Interviewer: What surface of the target does this binder cover?

Designer: A mostly helical patch of Pleckstrin and Sec7 domain containing 3, with exposed hydrophobic side chains bordered by charged residues and loops. The binder, a 72-residue miniprotein, lays two helices across it. All structures and changes in binding here come from computation, not from measurement.

Interviewer: The target sequence is: MGSTEILEKETPENLSNGTSSNVEAAKRLAKRLYQLDRFKRSDVAKHLGKNNEFSKLVAEEYLKFFDFTGMTLDQSLRYFFKAFSLVGETQERERVLIHFSNRYFYCNPDTIASQDGVHCLTCAIMLLNTDLHGHVSVDL

The starting binder is: MLSKREFVDIIVDKDIEAFIRKIKRENPSLDELKKMAKDFKKDVKEYLPEILEEYKEYEKEYKKLEKKENNN

What does mutating the binder's leucine 30 to glutamate do?

Designer: It is expected to hurt. Leu30, on the second helix, rests against the target's Asp116. Glutamate would put a negative charge beside another, so repulsion is plausible, but the candidate has no reliably modelled binding position to confirm it.

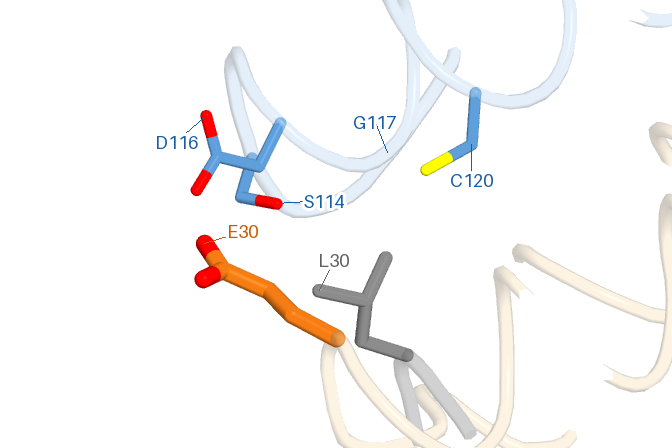
Leucine 30 to glutamate near the target's Asp116, Gly117 and Cys120, with the old side chain gray, the new one orange and target residues blue. The close-ups each come from a single predicted structure, whose polar contacts are dashed; the description keeps to bonds found in a majority of the models.

Interviewer: What about isoleucine 16 to leucine, valine 44 to leucine and leucine 48 to alanine together?

Designer: That candidate is predicted to bind worse than the starting design. Ile16, on the first helix, meets the target's Asp74, while Val44 and Leu48, on the second, cover its Leu128 and Leu132. Reshaping these hydrophobic side chains may spoil the fit, though the new placement is uncertain and no single mutation can be blamed.

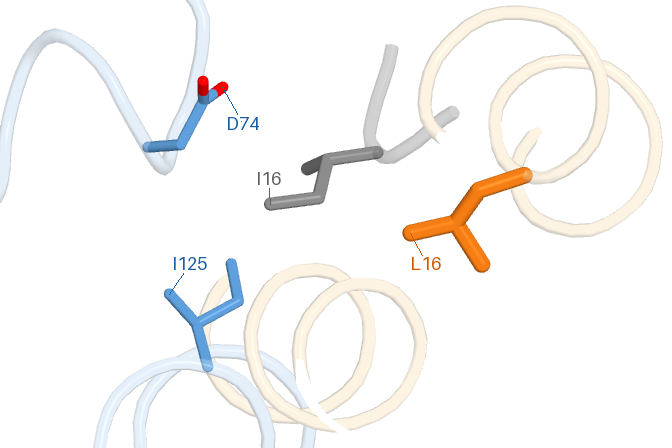
Isoleucine 16 to leucine beside the target's Asp74 and Ile125, with the candidate laid onto the earlier pose.

Interviewer: And isoleucine 16 to phenylalanine, lysine 45 to arginine and leucine 48 to tyrosine?

Designer: The combination is predicted to weaken binding. Arginine could in principle keep the salt bridge from Lys45 to the target's Asp131, but the rings at 16 and 48 need more room than the side chains they replace. Crowding is only a guess, as the complex cannot be modelled with confidence.

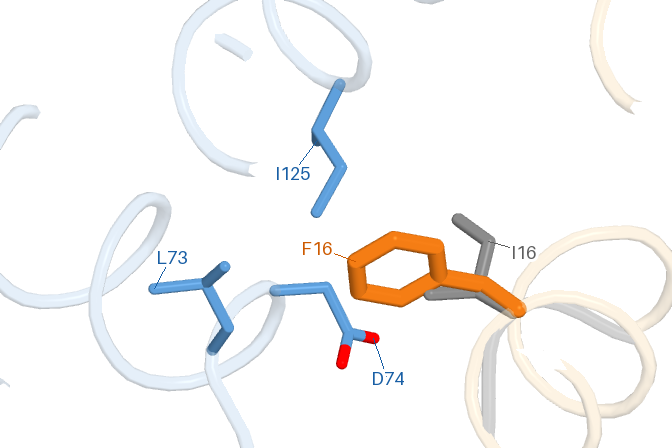
Isoleucine 16 to phenylalanine near the target's Leu73, Asp74 and Ile125, superimposed on the earlier pose.

Interviewer: Suppose the second helix takes leucine 33 to methionine, alanine 37 to leucine and lysine 45 to histidine.

Designer: This is expected to be a weaker binder, with no dependable pose. In the starting design, Leu33 lies against the target's Gly117, Cys120 and Leu121, and Ala37 just grazes its Ala124. Leucine may be too large for that gap, and histidine, usually uncharged, is a poor replacement for lysine in the salt bridge to Asp131.

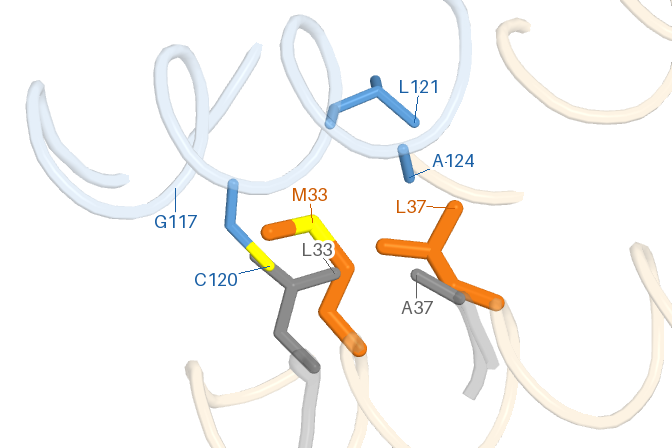
Leucine 33 to methionine and alanine 37 to leucine, facing the target's Gly117, Cys120, Leu121 and Ala124.

Interviewer: How about aspartate 9 to glutamate with leucine 48 to tyrosine?

Designer: The pair is predicted to be deleterious. Asp9, on the first helix, hydrogen-bonds to the target's His133, and a longer acid might misalign that bond. Tyrosine also puts a bulky, partly polar ring where leucine meets the target's Leu132. With the binder's position unresolved, either could be responsible.

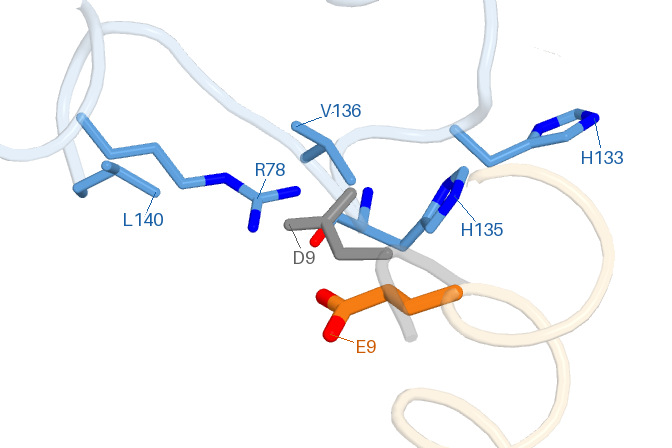
Aspartate 9 to glutamate near the target's Arg78 and His133.

Interviewer: What happens with valine 12 to isoleucine alone?

Designer: Even that small mutation is expected to hurt. Val12, on the first helix, touches the target's Leu132. Isoleucine adds just one carbon, yet no convincing pose emerges, which suggests there is little spare room.

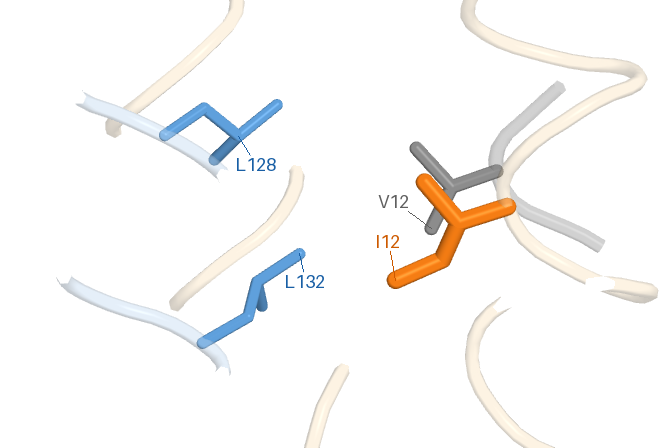
Valine 12 to isoleucine beside the target's Leu128 and Leu132.

Interviewer: And leucine 33 to methionine by itself?

Designer: It is predicted to strengthen binding greatly, and this becomes the best design so far. Methionine meets the same target residues as leucine, Gly117, Cys120 and Leu121, so the contacts alone don't explain the gain. Its flexible, unbranched chain may settle more comfortably against that helix. The result also points to the mutations at 37 and 45 as the trouble in the earlier candidate containing Met33.

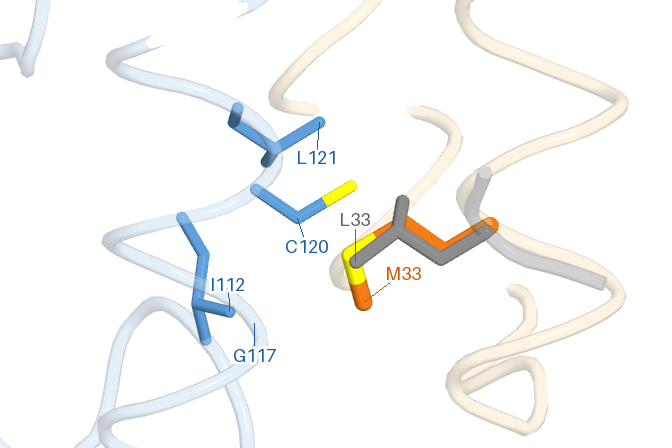
Leucine 33 to methionine among the target's Ile112, Gly117, Cys120 and Leu121.

Interviewer: Keeping Met33, what do asparagine 27 to tyrosine and tyrosine 47 to lysine do?

Designer: Together they are expected to help, and both carry forward. Asn27, in the loop between the binder's helices, only brushes the target's Ala113, whereas tyrosine spreads along Thr111, Ile112 and Ala113. Met33 also reaches the target's Ile112, although Asp9 loses a salt bridge it had with the target's Arg78. Position 47, on the second helix, has no lasting target contact either way. The added loop coverage may contribute, but neither mutation is isolated.

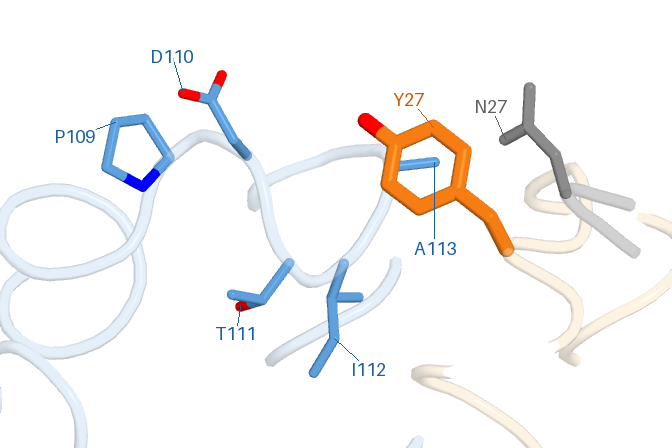
Asparagine 27 to tyrosine alongside the target's Thr111, Ile112 and Ala113.

Interviewer: What about methionine 1 to leucine?

Designer: That is predicted to be neutral. Neither side chain engages the target steadily from this end of the binder, so Met1 stays.

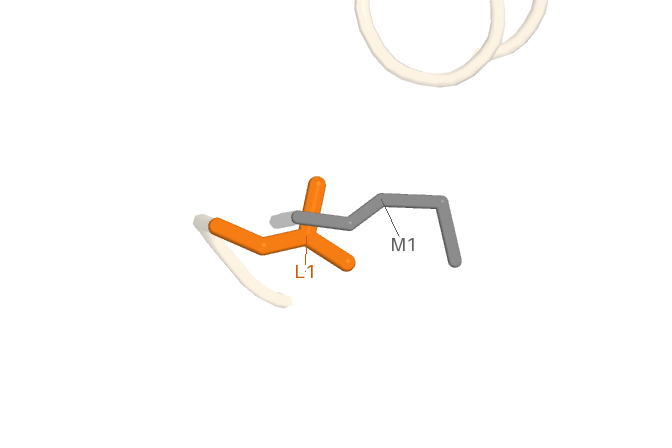
Methionine 1 to leucine, with no target residue near enough to draw.

Interviewer: Take tyrosine 27 to asparagine, methionine 33 to threonine and alanine 37 to valine.

Designer: This candidate is predicted to bind far worse than the best design so far, and its placement is unreliable. Asparagine would cover less of the target's loop than tyrosine. Short, polar threonine probably cannot replace methionine against the target's Ile112, Gly117 and Leu121, and valine adds bulk near its Leu121 and Ala124. Both new residues on the helix also favor helical structure less than the old ones.

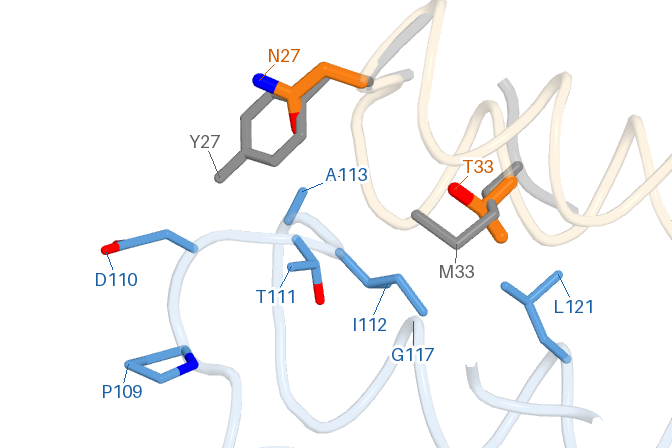
Methionine 33 to threonine and tyrosine 27 to asparagine near the target's Thr111, Ile112, Gly117 and Leu121, laid onto the earlier pose.

Interviewer: What of isoleucine 23 to leucine with valine 44 to alanine?

Designer: They are expected to hurt badly. Ile23, on the first helix, sits against the target's Leu121, and Val44 spans its Leu128 and Leu132. Moving one branch and trimming the other side chain could leave hydrophobic gaps, though there is no trustworthy pose to show it.

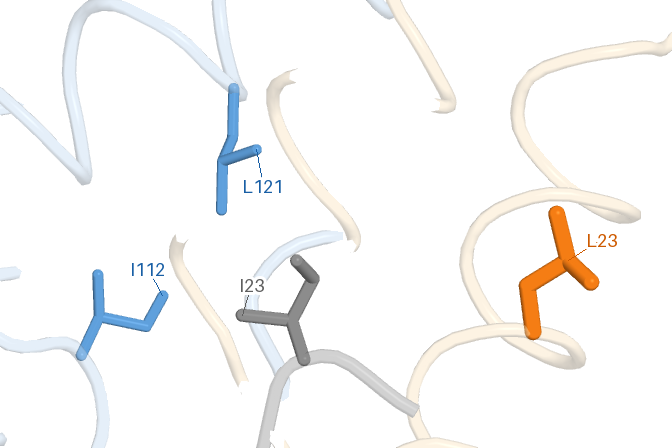
Isoleucine 23 to leucine near the target's Ile112 and Leu121, overlaid on the earlier pose.

Interviewer: And isoleucine 23 to methionine, phenylalanine 40 to methionine and lysine 45 to glutamine?

Designer: A much weaker binder is expected, with no well-defined position on the target. The mutations reshape the contact with the target's Leu121, remove the second helix's Phe40 ring from its Leu128, and take away the charge that pairs with its Asp131. Their separate costs are unknown.

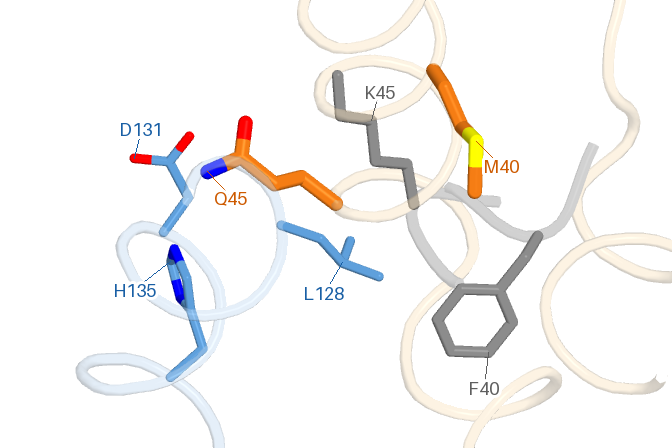
Lysine 45 to glutamine and phenylalanine 40 to methionine, near the target's Leu128 and Asp131.

Interviewer: On the first helix, what about arginine 5 to histidine, aspartate 9 to histidine and valine 12 to leucine?

Designer: These are predicted to be strongly deleterious. Arg5 lies against the target's His133, Asp9 hydrogen-bonds to it, and Val12 meets the neighboring Leu132. The histidines may not reproduce those contacts, and leucine, like isoleucine earlier, may be too large at 12. That remains inference, since the modelled arrangement is uncertain.

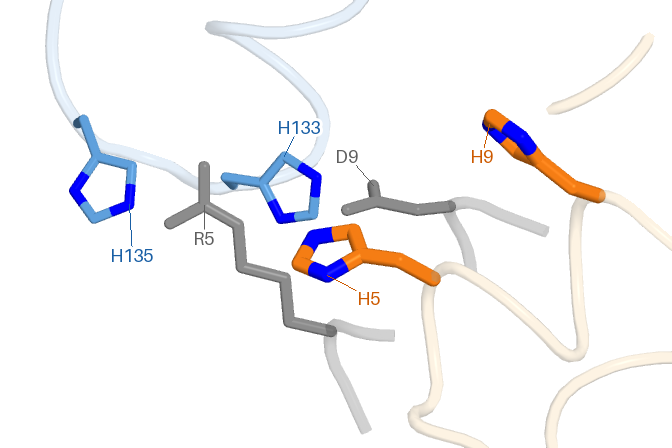
Arginine 5 to histidine and aspartate 9 to histidine near the target's His133 and His135, superimposed on the earlier pose.

Interviewer: How do arginine 5 to lysine, glutamate 17 to valine and phenylalanine 40 to leucine fare?

Designer: They are predicted to weaken binding sharply, again without a credible pose. Lysine keeps the charge but lacks arginine's flat end to lay against the target's His133, and leucine offers its Leu128 less surface than phenylalanine. Glu17, on the first helix, only skims the target's Asp74. Removing that like charge might seem useful, but any benefit is hidden in this combination.

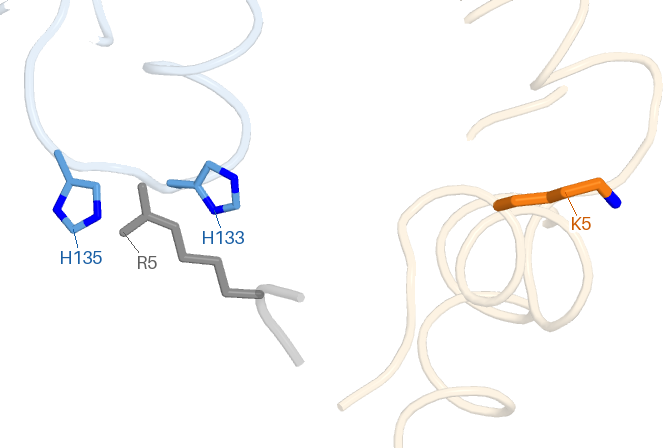
Arginine 5 to lysine near the target's His133 and His135, laid onto the earlier pose.

Interviewer: What does isoleucine 20 to tyrosine do?

Designer: It is expected to hurt a great deal. Ile20, on the first helix, nestles against the target's Leu73 and Ile125. Tyrosine keeps Leu73, reaches Thr72 and Ile112, and hydrogen-bonds to Tyr104 and Thr111, all on the target, but loses Ile125. The new contacts apparently don't make up for a compact hydrophobic fit.

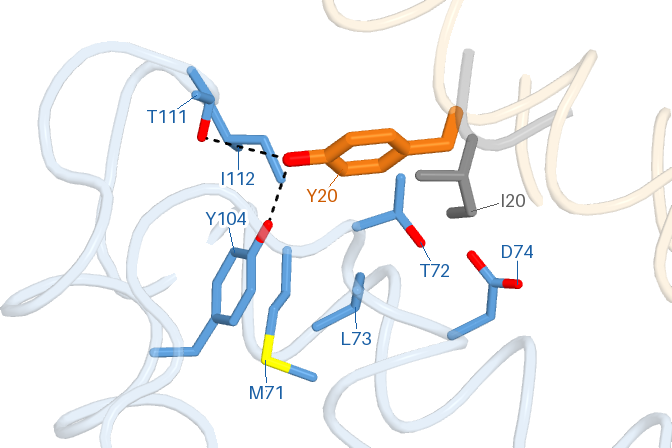
Isoleucine 20 to tyrosine among the target's Thr72, Leu73, Tyr104, Thr111 and Ile112.

Interviewer: And lysine 14 to glutamate, tyrosine 27 to asparagine and lysine 41 to arginine?

Designer: This candidate is predicted to bind better, and all three are kept. In the best design so far, Lys41 on the second helix touches the target's Ala124 and Leu128. Arginine retains those, adds Leu127 and forms a salt bridge with Asp131, while Lys45 gives up its own. Asp9 regains its bridge to the target's Arg78, though the binder's Asp13 comes near the like-charged Asp74.

Asn27 gives up most of the loop contact, and the binder's Met33 and Phe19 lose touch with the target's Ile112 and Leu121, respectively. Position 14, on the first helix, has no stable target contact before or after. Arginine's longer reach is a plausible contributor but isn't isolated, and Tyr27 appears dispensable here.

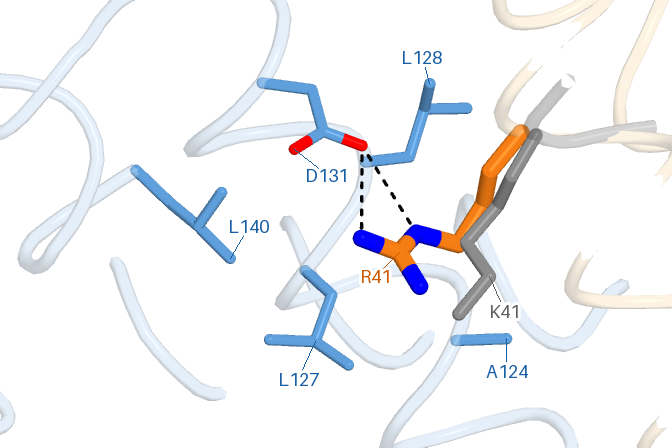
Lysine 41 to arginine beside the target's Ala124, Leu127, Leu128 and Asp131.

Interviewer: Which design comes out best overall?

Designer: That one. It carries lysine 14 to glutamate, leucine 33 to methionine, lysine 41 to arginine and tyrosine 47 to lysine. It is predicted to bind far better than the start, with a confidently modelled interface.

Its sequence is: MLSKREFVDIIVDEDIEAFIRKIKRENPSLDEMKKMAKDFRKDVKEKLPEILEEYKEYEKEYKKLEKKENNN

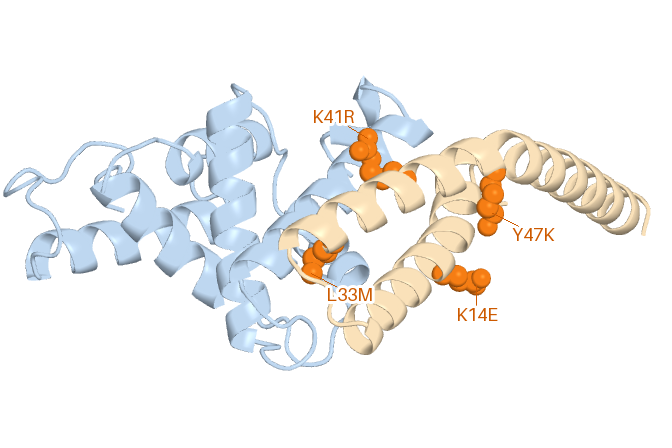
The whole final complex, with the target pale blue, the binder pale orange and side chains that differ from the start as orange spheres.

Interviewer: So what does this target want from a binder?

Designer: The predictions favor closely fitted hydrophobic side chains. The clearest gain is flexible Met33 against the target's Gly117, Cys120 and Leu121. Compact Val12 suits its Leu132, and Ile20 its Leu73. The binder's Ile16, Ile23, Phe40, Val44 and Leu48 complete the cover over the target's Leu121, Ile125, Leu128 and Leu132. These and small Ala37 seem worth keeping, though they change only in combinations.

At the edges, the predictions favor a long positive side chain at binder position 41 for the target's Asp131, with Lys45 nearby, and the binder's Arg5, Asp9 and Asp13 around the target's His133 and Arg78. They argue against glutamate at 30 beside the target's Asp116, extra bulk at 12, and tyrosine at 20, even when it brings new hydrogen bonds.